Q: The target is a DUF6630 domain-containing protein from Micrococcales.

Target sequence: MTTSSERTDRTDDWERLCSLLEPDPEVWRSVQRTLDASSLDTDPWAALLDALDESGAIACLDTGDTGDLLVDAVTALPRIARAELATGRDVDLRAVVDVDDLTAAIAAARDVLAAVGLDLLALDEGDGDEECLPLVAVARDDVAEITALVGSLGRRLLPLA

Starting nanobody, numbered sequentially: EVQLQASGGGLVQAGGSLRLSCAASGRTINTGNMAWFRQAPGKEREFVTAIRLYSGSTSYTDSVKGRFTISRDNAKNTVYLEMNSLKPEDTAVYYCATKEGFFERNAGLASRYKYWGQGTQVTVSS

Predicted complex (target, then binder):
């Protein structure tokens, strides 16, 4: 159990994790408002996931979804839109559209995203009653730091391979 | 476990107002969404409105925007639906529902909600 001072240090870790997952500063401000307004039992992970989803930064895939739905969800992510704006070209996920198996479709999408310096990570909501597989797009260079922070905060990423 | 109790329905003239309540008991709900759905005779249950329990942000189906307001009272563990300018097409059984997950992609799909209240009848006469 951490002390009050150590919880303040953990707040810096949550902020860093949030910024790595989505750099729009409004996302962290939304997390802070939720944590400031809530009781001592408020879960910062839940607040972060809620804020990310509200901002459009989560591609939430169902068990029966296929490549076409994955492509629709991924192309709508803010990080993908920013990458397309920066390069002036679309991220070309057309080869993924016809992949029926979701696991295979995700692997194919990750290969395409790698070419533009991005990756997909799956966030663990923390309960076996998951309503979807929540994917976030991140800079590939940040994956190791994200993974380490998530682990040090007592959470985990869901495996995609 | 969460148990939901919806109340406040009734008969009202077109143009009138009603306030529905959805009280939650069992476990305190402080994550996820609470939503109202409605079902008219012979139709499928349809999404009306939802509120994110963490942020308080709200969403509405187009046909009720500007007329309906969802709100919450965390101290009473209760969500409200204030319905104004009611129309005969608003006639339905209204159900409140909640899910612990908060991903909004499928927030309008009834199958994604784990806990449901019994319905409360709203009848709007012309």
């Amino acid at each position: 159990m951490t002390t009050s001072s150590e919880r303040t240090d953990r707040t810096d870790d949550w902020e860093r994790l949030c910024s790595l997952l989505e750099p729009d500063p409004e996302v962290w401000r939304s997390v802070q408002r939720t944590l400031d307004a809530s009781s001592l039992d408020t879960d910062p992970w839940a607040a972060l996931l809620d804020a990310l989803d509200e901002s459009g930064a989560i591609a939430c895939l169902d068990t029966g979804d296929t490549g076409d739905l994955l492509v629709d969800a991924v192309t709508a992510l803010p990080r993908i839109a920013r990458a397309e704006l920066a390069t002036g070209r679309d991220v070309d996920l057309r080869a993924v559209v016809d992949v029926d198996d979701l696991t295979a479709a995700i692997a194919a999408a990750r290969d395409v995203l790698a070419a533009v310096g991005l990756d997909l990570l799956a966030l663990d909501e923390g309960d076996g009653d998951e309503e979807c597989l929540p994917l976030v797009a991140v800079a590939r260079d940040d994956v190791a730091e994200i993974t380490a922070l998530v682990g040090s905060l007592g959470r985990r990423l869901l495996p995609l391979a | 476990e969460v148990q939901l109790q919806a109340s406040g329905g009734g008969l009202v003239q077109a143009g009138g107002s009603l306030r529905l309540s959805c009280a939650a008991s069992g476990r305190t709900i402080n994550t996820g969404n609470m939503a109202w759905f409605r079902q008219a005779p012979g139709k499928e249950r349809e999404f009306v409105t939802a509120i994110r329990l963490y942020s308080g942000s709200t969403s509405y189906t187009d046909s009720v925007k500007g007329r309906f307001t969802i709100s919450r009272d965390n101290a009473k563990n209760t969500v409200y639906l204030e319905m104004n300018s009611l129309k005969p097409e608003d006639t339905a059984v209204y159900y409140c529902a909640t899910k612990e997950g908060f991903f909004e992609r499928n927030a309008g799909l009834a199958s994604r909600y784990k806990y449901w209240g019994q319905g409360t009848q709203v009848t709007v006469s012309s």

All structures and effects on binding here are computed, not measured.

The first step is R105T in the binder's CDR3. The arginine forms a salt bridge with target D65, rests against C60 and hydrogen-bonds to its backbone. What happens?

A: Computed binding is about unchanged, and the start remains the running best. Threonine still touches target C60 but loses both polar links, which suggests they add little here.

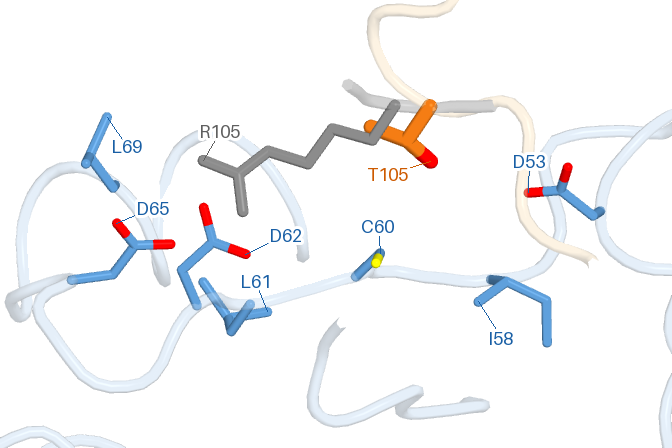
R105T near target C60, D62 and D65, with the old side chain gray, the new one orange and target residues blue. Only one of the repeated predictions is pictured each time, with dashes for its possible hydrogen bonds; the description keeps to bonds found in a majority of the models.

Q: Binder F103, also in CDR3, sits among target L49, D53, I58, C60, E125, C132 and P134. What does F103E do?

A: It scores below the start, and the binder cannot be placed reliably. A negative charge probably suits neither this largely hydrophobic pocket nor its acidic rim.

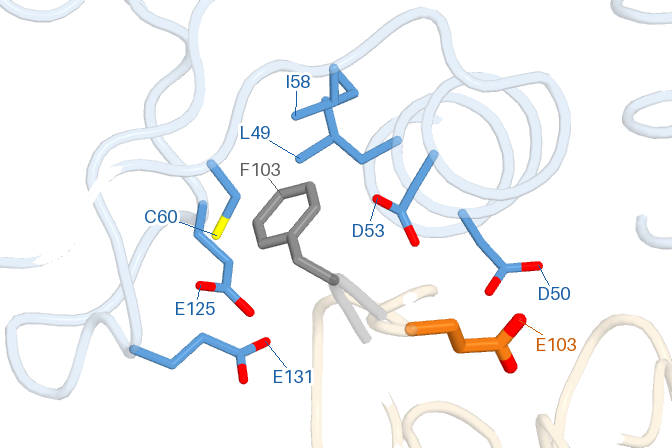
F103E laid onto the earlier pose, with target L49, D53, I58 and C60.

Q: Binder N106 in CDR3 has no stable contact with the target. How does N106Y fare?

A: Computed binding goes up sharply, making this the running best. The tyrosine lies against target C60, E131 and C132, so its ring likely covers surface that asparagine leaves unused.

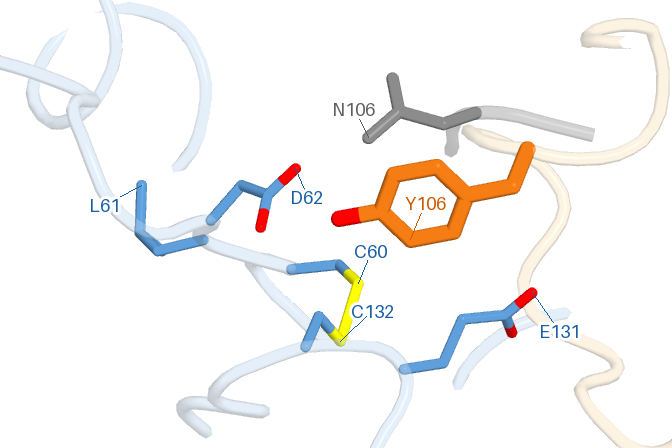
N106Y beside target C60, E131 and C132.

Q: The next step pairs Y54L in CDR2 with Y106R. Binder Y54 touches target A46, A47 and D50 and hydrogen-bonds to the D43 backbone, while binder Y106 has the contacts just described. What is predicted?

A: The pair scores below the running best. Leucine touches target T34, A46 and D50 without the hydrogen bond, and arginine finds no lasting partner. Binder F102 and F103 also lose their backbone hydrogen bonds to target E131. This step alone cannot divide the blame.

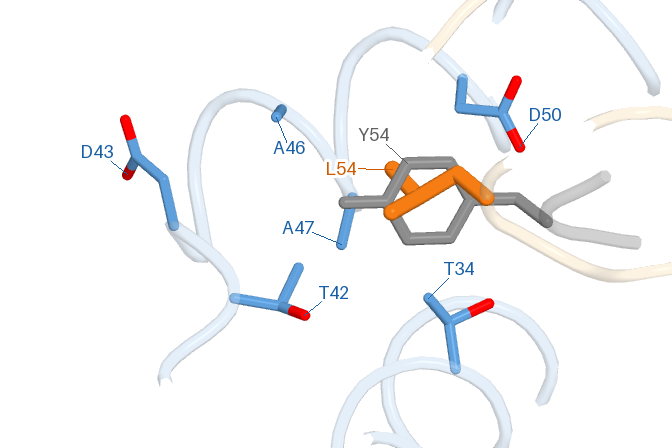
Y54L among target T34, D43, A46 and D50.

Q: And Y106R alone, replacing the ring that meets target C60, E131 and C132?

A: It is predicted to be very harmful, leaving no dependable binding pose. Although the surroundings are acidic, a positive charge seems a poor substitute for the ring's packing. The contacts do not explain why the previous pair suffers less.

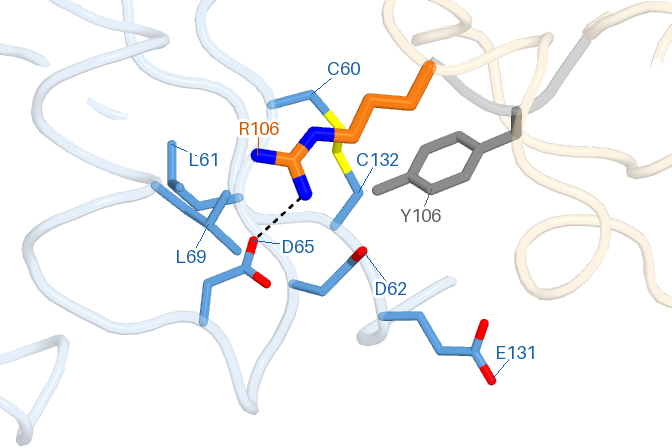
Y106R with target C60, D62, E131 and C132.

Q: Binder F102 leans on target L49 and D50, and its backbone hydrogen-bonds to E131. What about F102Y?

A: Computed binding goes down. Tyrosine keeps those contacts and adds target A46, so no lost contact accounts for it. The hydroxyl may be costly to bury here.

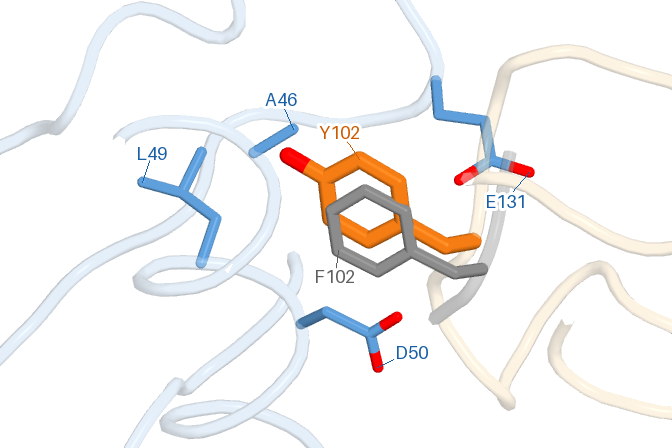
F102Y near target A46, L49, D50 and E131.

Q: F103N and R105K come together, changing the ring in the pocket around target I58 and the arginine linked to target C60 and D65. What follows?

A: The variant scores far below the running best, and its placement is uncertain. The earlier steps make the polar residue at binder position 103 the likelier cause, but neither mutation is isolated.

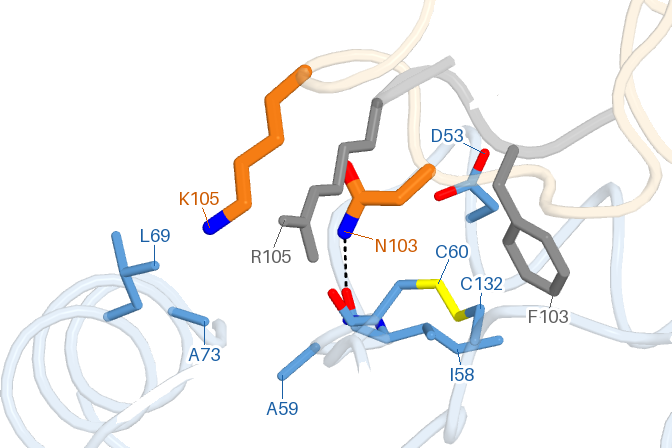
F103N and R105K with target D53, I58, C60 and C132.

Q: Binder G101 in CDR3 only grazes target E131. How does G101V compare?

A: It is predicted to be harmless but no better, and is not kept. Valine reaches target E125 and binder K99 gains a salt bridge to target D127, while binder F102 loses touch with target L49 and D50. These and other gains and losses may cancel.

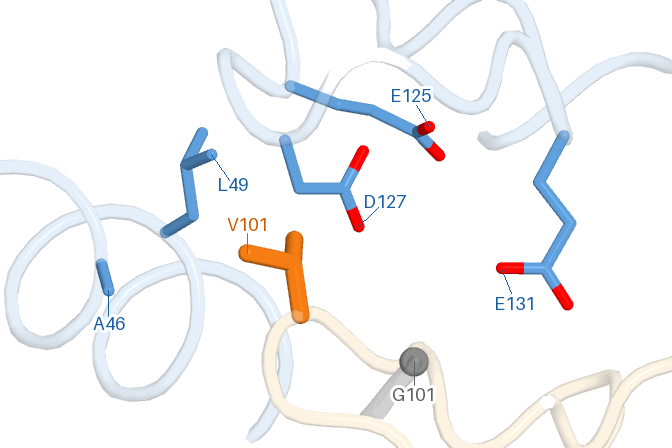
G101V near target E125, D127 and E131.

Q: What if that same glycine, lightly touching target E131, takes the mutation G101H?

A: This one scores below the running best. Histidine meets target A46 and L49 and hydrogen-bonds to E125, but the binder shifts. CDR1 gains contacts, while binder K99 loses its salt bridge to target E131. The larger ring seems to fit only by displacing a better arrangement.

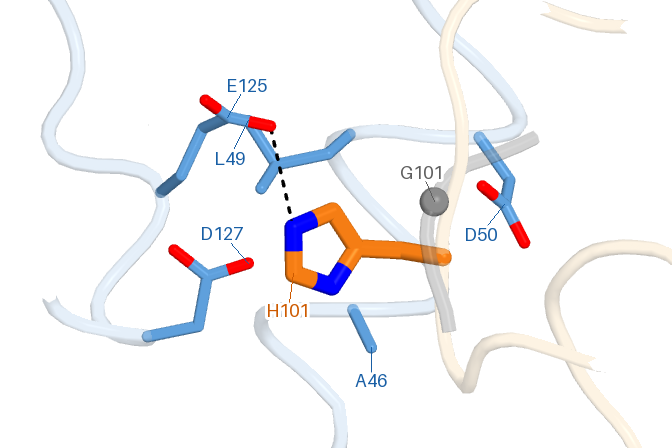
G101H with the old binder laid onto the new pose, near target A46, L49 and E125.

Q: F102A trims the side chain lying against target L49 and D50. What is the result?

A: The mutation is predicted to be harmful. Alanine keeps the backbone hydrogen bond to target E131 but loses the packing, so a methyl group is probably too small here.

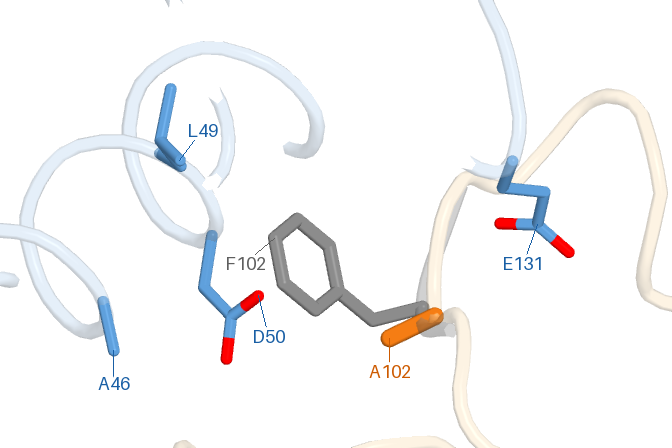
F102A beside target L49, D50 and E131.

Q: F103G with Y106R replaces the ring in the target's I58 pocket and the ring against target C60, E131 and C132. How does that score?

A: Far below the running best, with no trustworthy pose. Y106R alone already causes a large drop, so glycine's share is unknown, though it would be expected to leave the pocket empty.

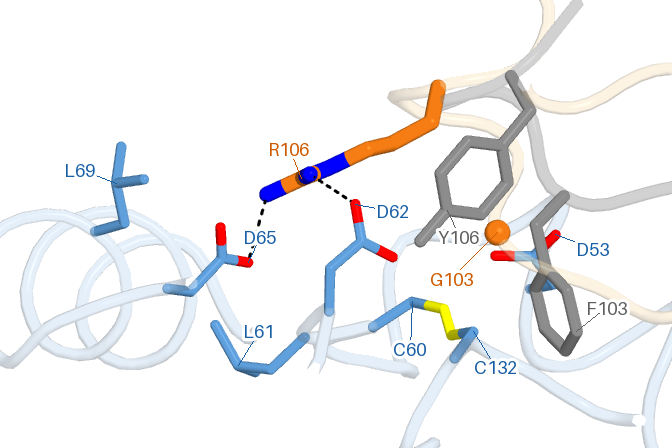
F103G and Y106R with target D53, C60, D62 and C132.

Q: In CDR1, binder N30 touches target D41 and hydrogen-bonds to its backbone. What does N30S do?

A: It scores level with the running best, which stays in place. Serine gives up those contacts and just brushes target L40, suggesting that this link contributes little.

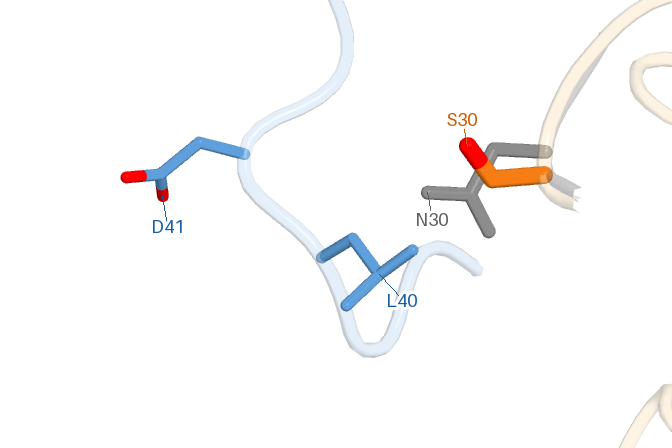
N30S beside target L40 and D41.

Q: F103L puts leucine in the pocket, where the ring touches target L49, I58, C60, E131 and their neighbours. What happens?

A: Computed binding goes down steeply. Leucine retains much of the pocket but misses target I58 and E131. Binder positions 102 and 103 lose their backbone bonds to target E131, and binder K99 loses its salt bridge there. Being hydrophobic is apparently not enough: the ring's size and shape may position the whole loop.

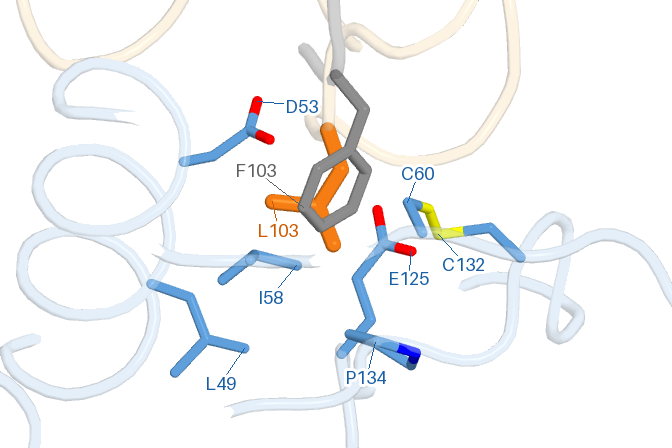
F103L among target L49, I58, C60 and P134.

Q: Binder R112 in CDR3 forms a salt bridge with target D62 and a hydrogen bond to the E131 backbone. What about R112N?

A: It is predicted to be strongly harmful. Asparagine loses both links and only skims target E131. Bridging these two target loops probably takes arginine's length and charge.

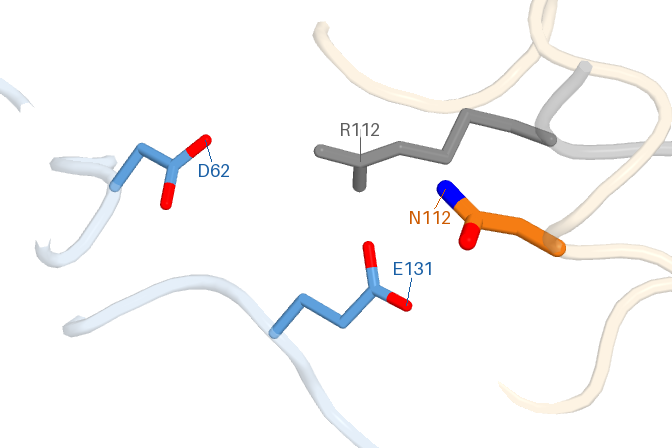
R112N with target D62 and E131.

Q: Next come F102V and A110P, both in CDR3. Binder F102 touches target L49 and D50 and bonds to E131, while binder A110 has no consistent target contact. How do they fare?

A: Together they score above the running best and are carried forward. Valine preserves the phenylalanine's contacts, proline makes no stable ones, and binder K99 now also presses against target E131. A compact branched side chain may fit better, or proline may stiffen the loop, but neither can be credited alone.

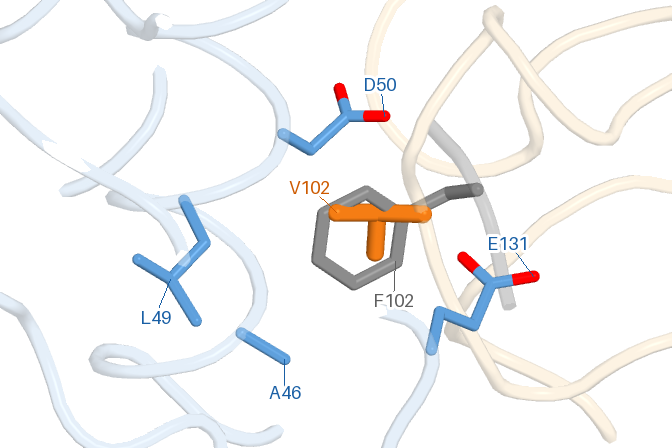
F102V near target L49, D50 and E131.

Q: R52A is paired with G101Y. Binder R52 in CDR2 forms salt bridges with target D50 and D53, bonds to the D50 backbone and touches E54. Binder G101 grazes target E125 and E131. What is the outcome?

A: Computed binding goes down a long way, and no reliable pose emerges. Removing the charge that faces the acidic helix could explain it, as could crowding at binder position 101. The two effects are not separated.

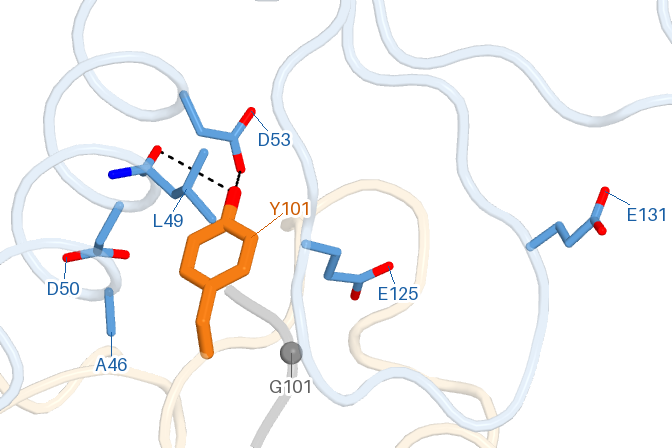
G101Y with target A46, L49, E125 and E131.

Q: Binder Y54 now touches target T34, A46, A47 and D50 and hydrogen-bonds to the D43 backbone. What does Y54F do?

A: It is predicted to be helpful and becomes the running best. The ring lies against target S30, R33, T34, T42 and A47, and its backbone hydrogen-bonds to R33. Losing the hydroxyl may free it to settle against that helix.

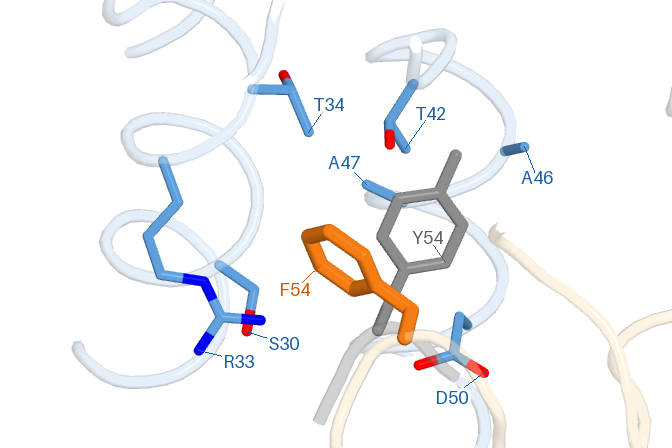
Y54F among target S30, R33, T34, T42 and A47.

Q: Which design is best overall?

A: The one carrying Y54F, F102V, N106Y and A110P. It scores far above the start, and its interface is predicted with confidence.

Final sequence: EVQLQASGGGLVQAGGSLRLSCAASGRTINTGNMAWFRQAPGKEREFVTAIRLFSGSTSYTDSVKGRFTISRDNAKNTVYLEMNSLKPEDTAVYYCATKEGVFERYAGLPSRYKYWGQGTQVTVSS

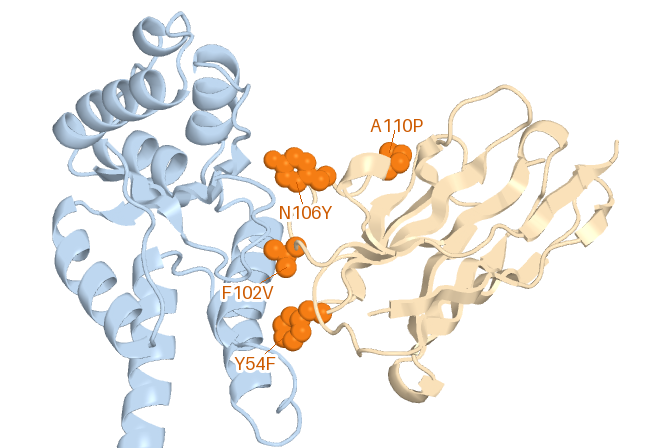
The whole final complex, target pale blue and binder pale orange, with side chains that differ from the start as orange spheres.

Q: What does this target want from a binder?

A: The predictions favor aromatic packing surrounded by positive charges. On the binder, they favor phenylalanine at 103 for the pocket around target I58, C60 and P134, tyrosine at 106 against target C60 and C132, and phenylalanine at 54 near target R33 and T34. Binder position 102 appears to suit a nonpolar side chain larger than alanine, with valine favored in the company of proline at 110.

Among the charges, binder R112 reaching target D62 has the clearest support. Binder R52 facing target D50 and D53 also looks worth keeping, though it is never changed alone, as do the CDR3 links to target E131. Binder N30 tolerates serine, and R105 tolerates threonine in the starting design.

The predictions argue against polar or smaller residues at binder position 103, arginine at 106, tyrosine or alanine at 102, a short neutral residue at 112, and histidine at 101, where glycine or valine fits.